# Redesigning an antibody Fv against a DUF2188 protein

The target was a DUF2188 domain-containing protein from Bradyrhizobium sediminis.

Target sequence: MSIRRDTWYVAFRHPNGLPEAYARASRTFATELEAKQFAAERLVDGCDDVTAGTLNPHQPKRIIGSSQLPRWLGIDK

Starting Fv, numbered sequentially along each chain: VH: QVQLVQSGAEVKKPGSSVKVSCKAFGGTLSITTLSWVRQAPGQGLEWMGRIYYFLGATNYAQKFQGRVTLIADKSTNTAYMELSSLRSEDTAVYYCAGHVLDRSGKVTEIWGQGTMVTVSS VL: DIQMTQSPSSLSASVGDRVTITCRASQGIDNELAWYQQKPEKAPKSLIYAASRLQSGVPSRFSGSGSGTDFTLTISSLQPEDFATYYCQQRYSTVPTFGGGTKVEIK

Modelled complex:
């Protein structure tokens, strides 16, 4: 039996105006494309410190830091 | 200093289609999304849809689903909005609006000048 | 789609007045609310995002507040250049709808 699994994550900090306890959040996705769309939405919505990466059992392992995000999204060549 | 420049005004007959262009100048590789918003004369703003410029994914308002198509042509730095089966109530100014990500991670919103589309028989 | 209700639809005010505009969402949208200013025959200009964050270059007399369903734009001391129409927009859903607008007119 094959079940769709989330193998990507996007982590971010909520925009100003939220309590500090809710500052950091994350969401997971089955595909890199879904993660890219969500990350772009977080940037447009003013979220801070947006990062992404892979989850087990995805290979190869990847970590995309906030400074690398524009290149990963294809908007900084 | 990204700028968005839209195509000129158009007059269309009911039942036809219109394709409005939005050309980006200056640092266009930093655009993340382009949205389309219209405004009928004397009325408010109405969000129509969005394209994730380099990803190609789109979102449309339910009202326009099936009638609107958003396209990004990265080779010419131009986005297009096509609206089909035009009716008189589609008479409006159509704006494109983009979100620009700078290298520091700051997002800025820029707007085109608008394109008047008039639908009349 | 999420419905955004603005009030009032119009108001008259004098230079120096404190102006308050409200926006209500048909469901919770956390703080994902933006405010725009539009002058006649011009494209809208973004003022506030995330309910309360001022866009770069926006005067400090503008402020936004609220979370959940009820939001407020305040102009602490109205200036001549502030006579315009103001719109809220929710950015919570994938279809970010606008409010109906509030026209601010000189008294």
């Amino acid at each position: 039996m094959s079940i769709r699994r989330d193998t990507w994550y996007v982590a971010f900090r909520h925009p100003n105006g939220l309590p500090e306890a809710y500052a950091r959040a994350s969401r997971t996705f089955a595909t890199e494309l879904e993660a890219k769309q969500f990350a772009a939405e977080r940037l447009v919505d003013g979220c801070d410190d947006v990062t992404a990466g892979t989850l087990n059992p995805h290979q190869p392992k990847r970590i995309i830091g906030s400074s690398q995000l524009p290149r990963w999204l294809g908007i900084d060549k | 200093q990204v700028q968005l420049v839209q195509s000129g005004a158009e007059v269309k007959k009911p039942g036809s289609s219109v394709k409005v262009s939005c050309k980006a100048f200056g640092g266009t590789l930093s655009i993340t999304t382009l949205s389309w918003v219209r405004q009928a004369p004397g009325q408010g703003l109405e969000w129509m849809g969005r394209i994730y410029y380099f990803l190609g994914a789109t979102n449309y308002a339910q009202k326009f689903q099936g009638r609107v198509t958003l396209i990004a042509d990265k080779s010419t730095n131009t986005a297009y909005m096509e609206l089909s089966s035009l009716r008189s109530e589609d008479t409006a100014v159509y704006y494109c609006a983009g979100h620009v990500l700078d290298r520091s991670g700051k997002v800025t919103e820029i707007w085109g000048q608008g394109t008047m589309v008039t639908v009349s028989s | 789609d999420i419905q955004m209700t603005q009030s009032p639809s119009s108001l008259s005010a004098s230079v120096g007045d404190r102006v308050t505009i409200t926006c209500r969402a048909s469901q919770g949208i956390d703080n994902e609310l933006a405010w725009y200013q539009q002058k006649p025959e011009k494209a809208p200009k973004s003022l506030i995002y995330a309910a309360s964050r001022l866009q770069s270059g926006v005067p400090s007399r503008f402020s936004g507040s609220g979370s959940g369903t009820d939001f407020t734009l305040t102009i602490s001391s109205l200036q001549p250049e502030d006579f315009a129409t103001y719109y809220c927009q929710q950015r919570y859903s994938t279809v970010p709808t606008f409010g109906g607008g509030t026209k601010v007119e000189i008294k």

All structures and binding effects here were model predictions, and experiments might show otherwise.

## Variant 1

With heavy L29Y, F54V, A57K and L101V, predicted association was disfavored relative to the parent sequence. No reliable pose emerged. Heavy Phe54 (CDR-H2) and Leu101 (CDR-H3) had both packed against target Ile75, so shrinking them together may have loosened that hydrophobic patch.

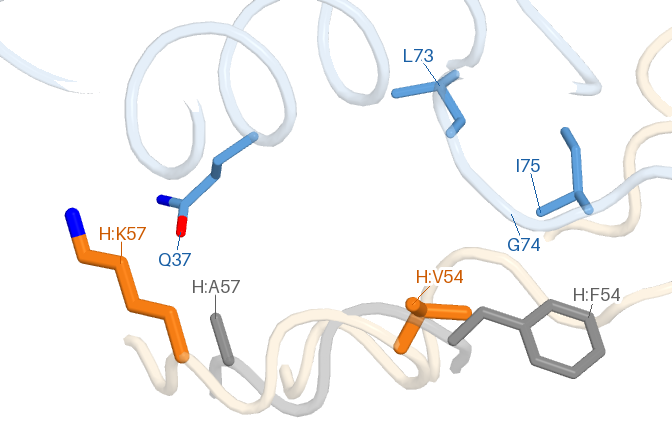
Heavy F54V and A57K near target Gln37 and Ile75, with old side chains gray, new ones orange and target residues blue. Here and below, any dashes link polar atoms that lie close in one sampled model; some don't hold up in repeat predictions, and the text doesn't count them.

## Variant 2

Put simply, heavy L29N and S30N with light R91H left the modelled binder sticking about as before. In CDR-L3, light His91 kept arginine's packing against target Asp45 and added a hydrogen bond. Light Arg53, however, lost its bonds to target Gly46 and Asp48, possibly cancelling the gain. The edits were dropped.

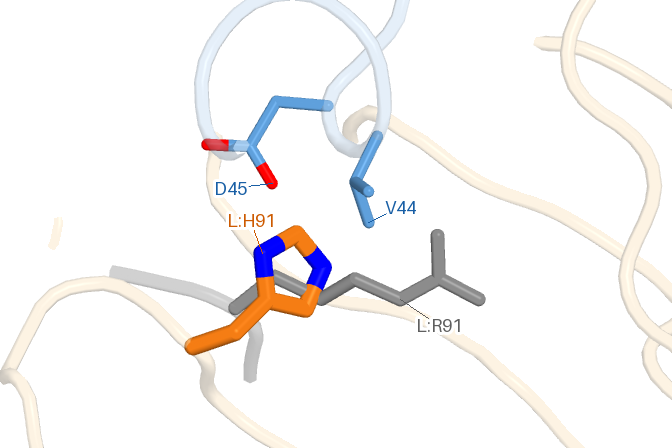
Light R91H beside target Val44 and Asp45.

## Variant 3

Heavy L29M, T33S and L55Y with light R91Y were expected to weaken the complex. Heavy Leu55 had rested against target Lys36 on a helix. Tyrosine may have been too bulky there, although the new pose was too uncertain to tell.

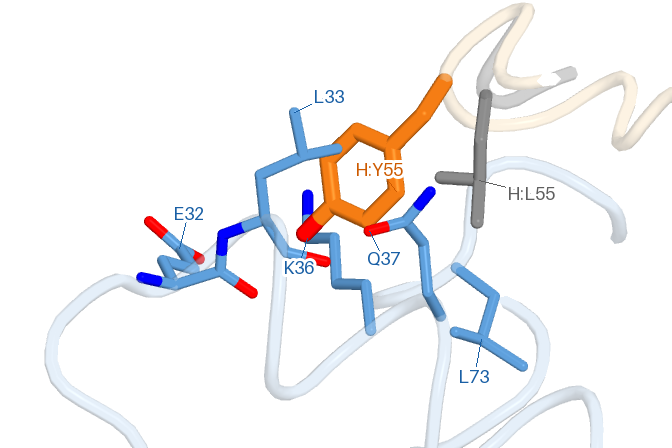
Heavy L55Y near target Lys36 and Leu73, overlaid on the parent pose.

## Variant 4

According to the prediction, heavy L29N, T32Q and Y52L with light R91D made the binder far worse at holding the target. Heavy Tyr52 had packed against target Ala40 and hydrogen-bonded to Glu41, a bond leucine cannot make. Light Asp91 may also have repelled target Asp45. No dependable pose supported either explanation.

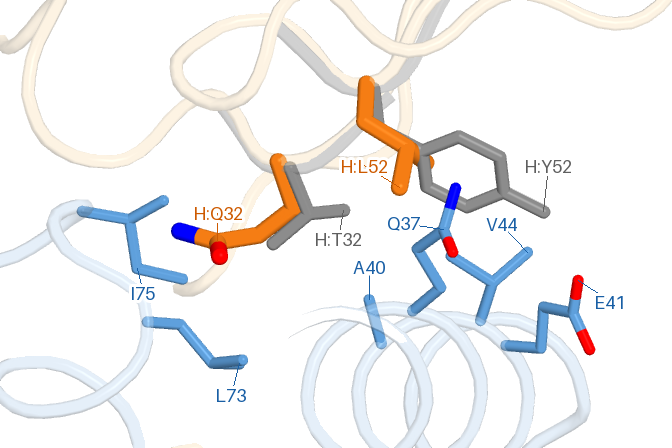
Heavy Y52L and T32Q near target Glu41 and Ile75, overlaid on the parent pose.

## Variant 5

For heavy L29I, F54Y, L55V and L101K, computed association was less favorable than for the parent sequence. The binder's placement was unclear. Heavy Leu101 had lain against target Leu43, Pro70 and Ile75, nonpolar neighbors that could offer lysine no countercharge.

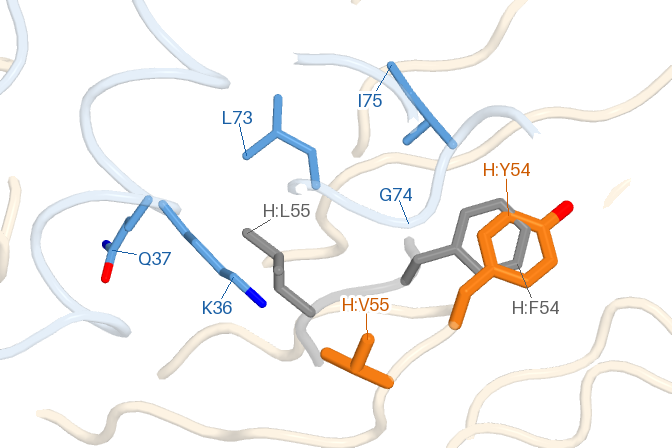
Heavy F54Y and L55V near target Lys36 and Ile75.

## Variant 6

Heavy S30N, F54V, R103G and V107I left the binder sticking roughly as tightly in the model. Heavy Asn30 packed against target Ile75, which heavy Val54 no longer reached, and heavy Ile107 extended to target Val44. Removing heavy Arg103 cost the salt bridge to target Asp76. Gains and losses apparently balanced, and the parent sequence stayed.

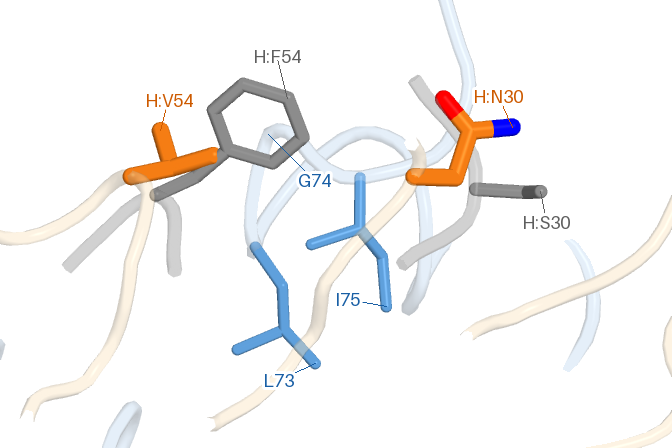
Heavy F54V and S30N beside target Gly74 and Ile75.

## Variant 7

Heavy L29M, S30I, L55Q and R103N were predicted to weaken the complex. The pose was unresolved. Heavy Arg103 had already been lost without a net penalty, so suspicion fell partly on polar glutamine replacing heavy Leu55 beside target Lys36.

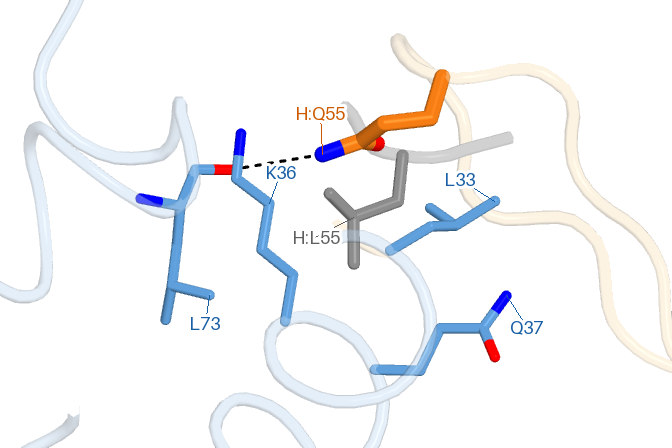
Heavy L55Q near target Leu33, Lys36 and Leu73.

## Variant 8

In the prediction, heavy L29F, F54T and H99R with light N31D made the binder worse at holding on. No convincing arrangement was found. Threonine offered less nonpolar surface than heavy Phe54 had presented to target Gly74 and Ile75, while arginine replaced the heavy His99 ring that had met target Val44.

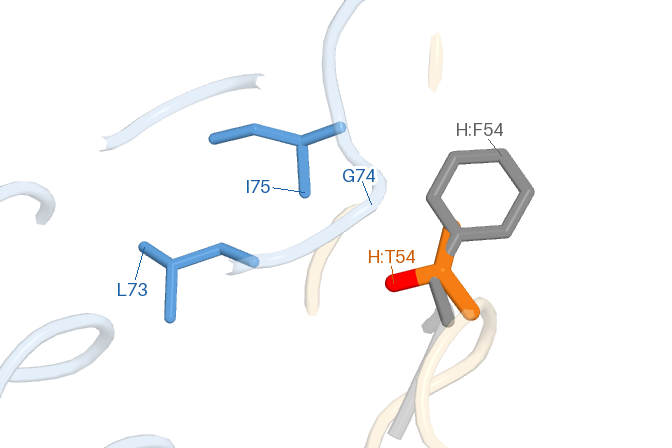
Heavy F54T near target Gly74 and Ile75.

## Variant 9

With heavy S30G, T32S, Y52F and F54I, modelled association was disfavored relative to the parent sequence. Heavy Thr32 and Phe54 had both contacted target Ile75, and trimming them may have exposed it. Phenylalanine also lacked the hydroxyl of heavy Tyr52. An uncertain pose left the cause open.

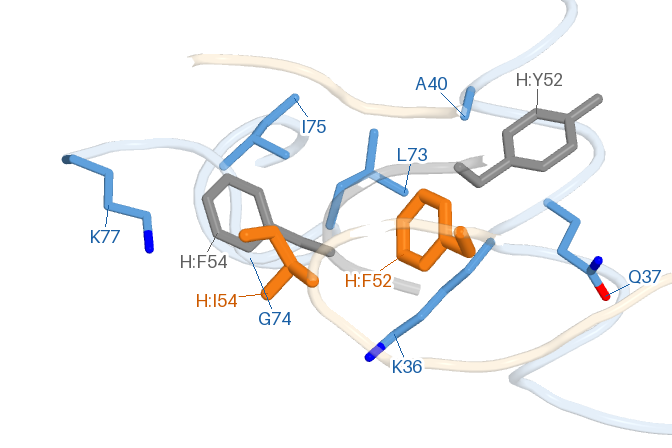
Heavy Y52F and F54I near target Ala40 and Ile75.

## Variant 10

Put simply, heavy S30G, F54I and H99R with light N31D made the binder stick less tightly, as computed. All had appeared in earlier unfavorable combinations. Light Asn31 had only grazed the target's Pro15–Gly17 loop, and without a trustworthy pose, contacts could not explain the decline.

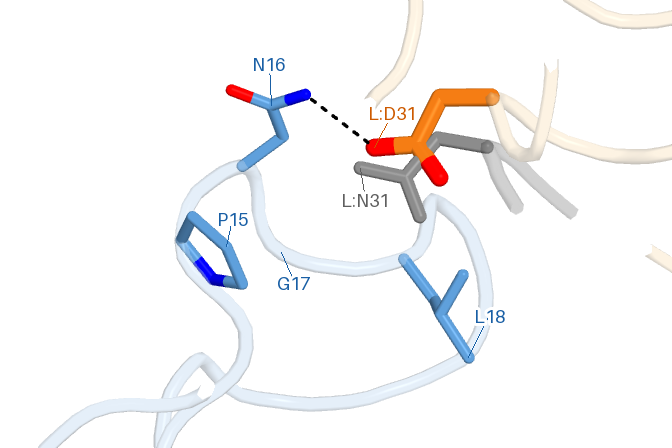
Light N31D near target Pro15, Asn16 and Gly17.

## Variant 11

Heavy I31L and Y52L with light A50V were expected to weaken the complex. The model settled on no clear pose. Leucine again removed the heavy Tyr52 ring from target Ala40 and Glu41, while valine may have crowded target Pro15, where light Ala50 had fitted.

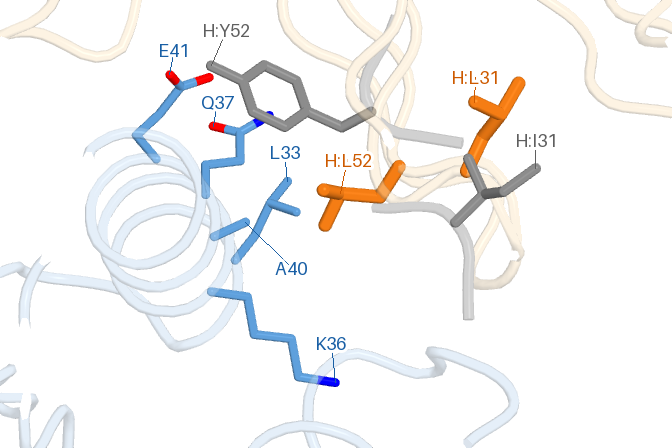
Heavy Y52L and I31L with target Gln37, Ala40 and Glu41.

## Variant 12

According to the model, heavy Y52N and F54Y with light T94A worsened the hold on the target. Light Thr94 had merely brushed target Glu41. The binding mode was uncertain, but a small polar asparagine probably covered the target helix less well than heavy Tyr52.

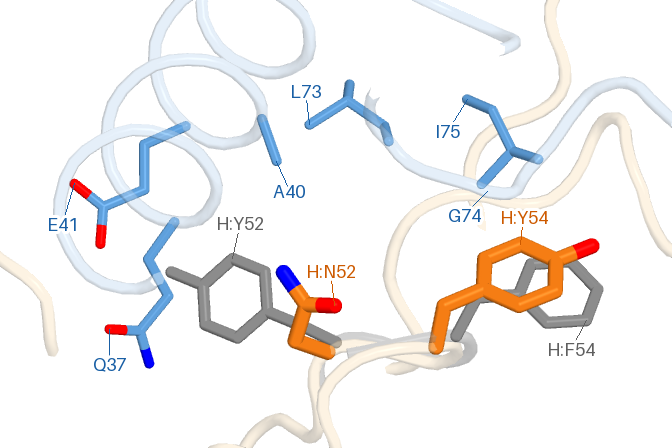
Heavy F54Y and Y52N near target Glu41 and Ile75, overlaid on the parent pose.

## Variant 13

For heavy Y53F, F54V, H99K and L101I, predicted association fell below that of the parent sequence. No credible pose resulted. As in variant 1, β-branched residues replaced both heavy Phe54 and Leu101, perhaps fitting poorly around target Ile75.

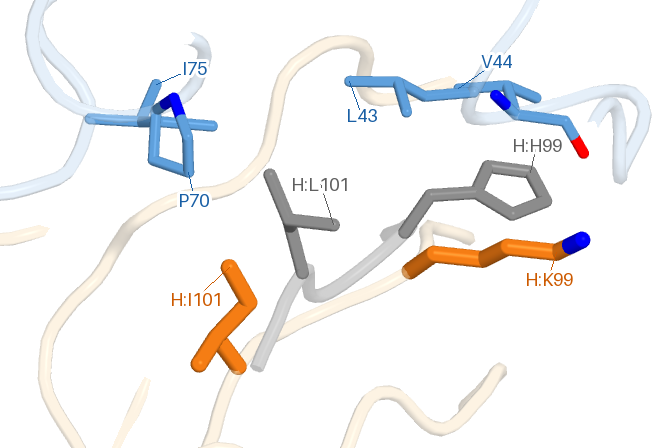
Heavy L101I and H99K near target Leu43, Val44 and Ile75, overlaid on the parent pose.

## Variant 14

Heavy Y52F, A57S, H99K and L101R made the binder stick more tightly in the prediction, and this variant became the parent sequence. The pose shifted. In CDR-H2, heavy Phe52 lay across target Gln37, Ala40 and Glu41, while heavy Ser57 hydrogen-bonded to target Gln37. Heavy Thr33 gained a hydrogen bond to target Glu41, replacing the one from heavy Tyr52.

In CDR-H3, heavy Lys99 kept the contact with target Val44 and formed a salt bridge with Asp45. Heavy Arg101 traded hydrophobic packing for a hydrogen bond to the target Leu43 backbone. Positive charge plausibly suited this acidic helix end. Since Y52F and H99K had also appeared in unfavorable variants, the benefit seemed to depend on the combination.

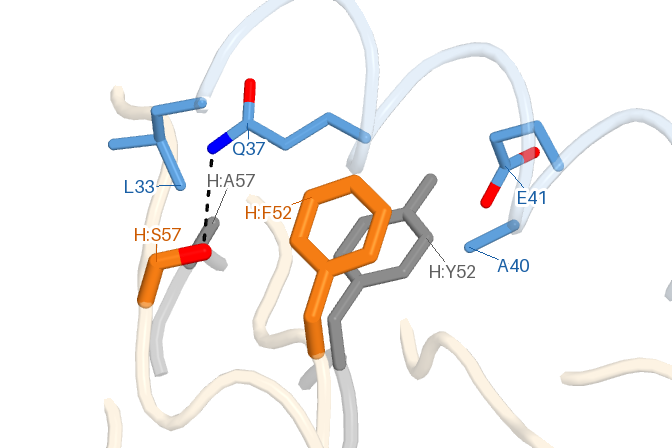
Heavy Y52F and A57S against target Leu33, Gln37, Ala40 and Glu41.

## Variant 15

Heavy T32N, R50K and F52M were expected to leave the complex essentially unchanged. Heavy Lys50 preserved arginine's salt bridge with target Glu41, and heavy Met52 covered the same residues as phenylalanine, suggesting that aromaticity was dispensable. Heavy Asn59 lost its hydrogen bond to target Gln37. The edits were not kept.

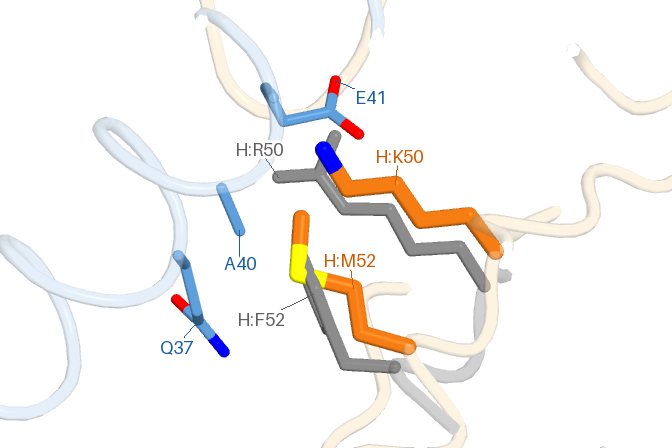
Heavy F52M and R50K beside target Gln37, Ala40 and Glu41.

## Variant 16

According to the prediction, heavy T33W, L55I and N59S made the binder worse at holding the target. Heavy Thr33 and Asn59 had hydrogen-bonded to target Glu41 and Gln37, respectively, and heavy Leu55 had packed against target Lys36, Gln37 and Leu73. Tryptophan may have overfilled its site, but the pose was too doubtful to show this.

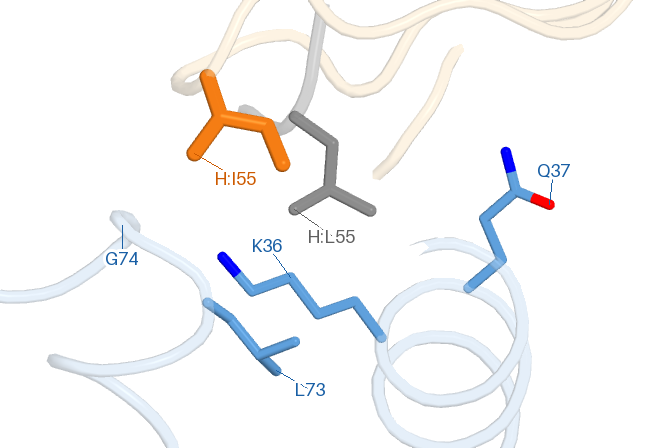
Heavy L55I near target Lys36, Gln37 and Leu73.

## Variant 17

With heavy I31L, T33P and Y53Q, predicted association was strongly favored over the parent sequence, and the edits were kept. In CDR-H1, heavy Leu31 packed against target Ile75, which isoleucine had only skimmed. Heavy Pro33 gave up threonine's hydrogen bond but packed against both target Glu41 and Val44, and may have stiffened the loop. Heavy Gln53, like tyrosine before it, made no lasting contact. Better nonpolar fit was a plausible cause, though no edit was tested alone.

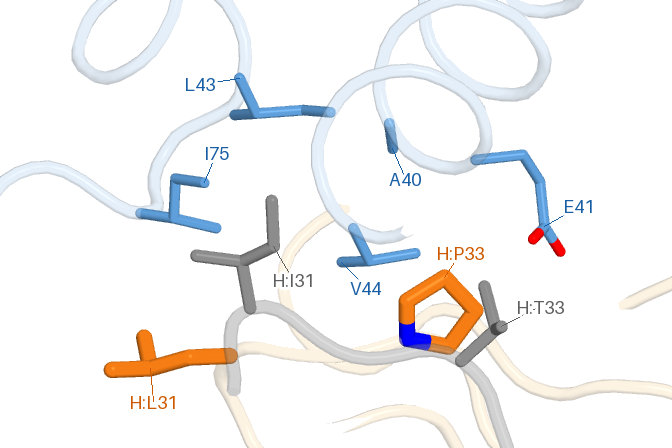
Heavy T33P and I31L against target Glu41, Val44 and Ile75.

## What the target favored

Variant 17, which also carried the edits of variant 14, was the best design. Its predicted binding far exceeded that of the start, with moderate confidence in the interface.

Final sequence: VH: QVQLVQSGAEVKKPGSSVKVSCKAFGGTLSLTPLSWVRQAPGQGLEWMGRIFQFLGSTNYAQKFQGRVTLIADKSTNTAYMELSSLRSEDTAVYYCAGKVRDRSGKVTEIWGQGTMVTVSS VL: DIQMTQSPSSLSASVGDRVTITCRASQGIDNELAWYQQKPEKAPKSLIYAASRLQSGVPSRFSGSGSGTDFTLTISSLQPEDFATYYCQQRYSTVPTFGGGTKVEIK

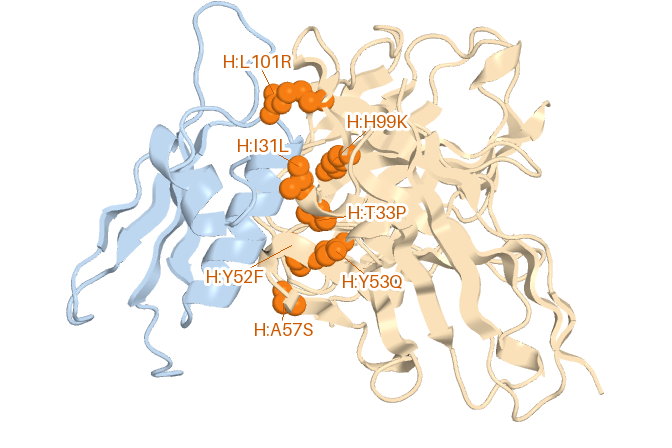
The final complex, with target pale blue, binder pale orange and changed side chains as orange spheres.

The predictions favored nonpolar cover along the target's Leu33–Asp45 helix and neighboring Leu73 and Ile75. Heavy Leu31, Pro33, Phe54, Leu55 and Val107 supplied it, together with a large hydrophobic residue, phenylalanine or methionine, at heavy position 52.

They also favored positive partners for the helix's acids: heavy Arg50 and light Arg91 for target Glu41, and heavy Lys99 for target Asp45. Heavy Ser57 and Asn59 provided small polar partners for target Gln37, and heavy Arg101 bonded to the target Leu43 backbone. Light Glu32, Tyr49, Ala50 and Arg53 held target His14 and Pro15, while light Tyr92 met target Arg27.

Because edits always came in groups, the warnings were tentative. The predictions argued against replacing heavy Leu55, placing leucine or asparagine at heavy 52, tryptophan at heavy 33 or aspartate at light 91, and giving up heavy Phe54 without other cover for target Ile75.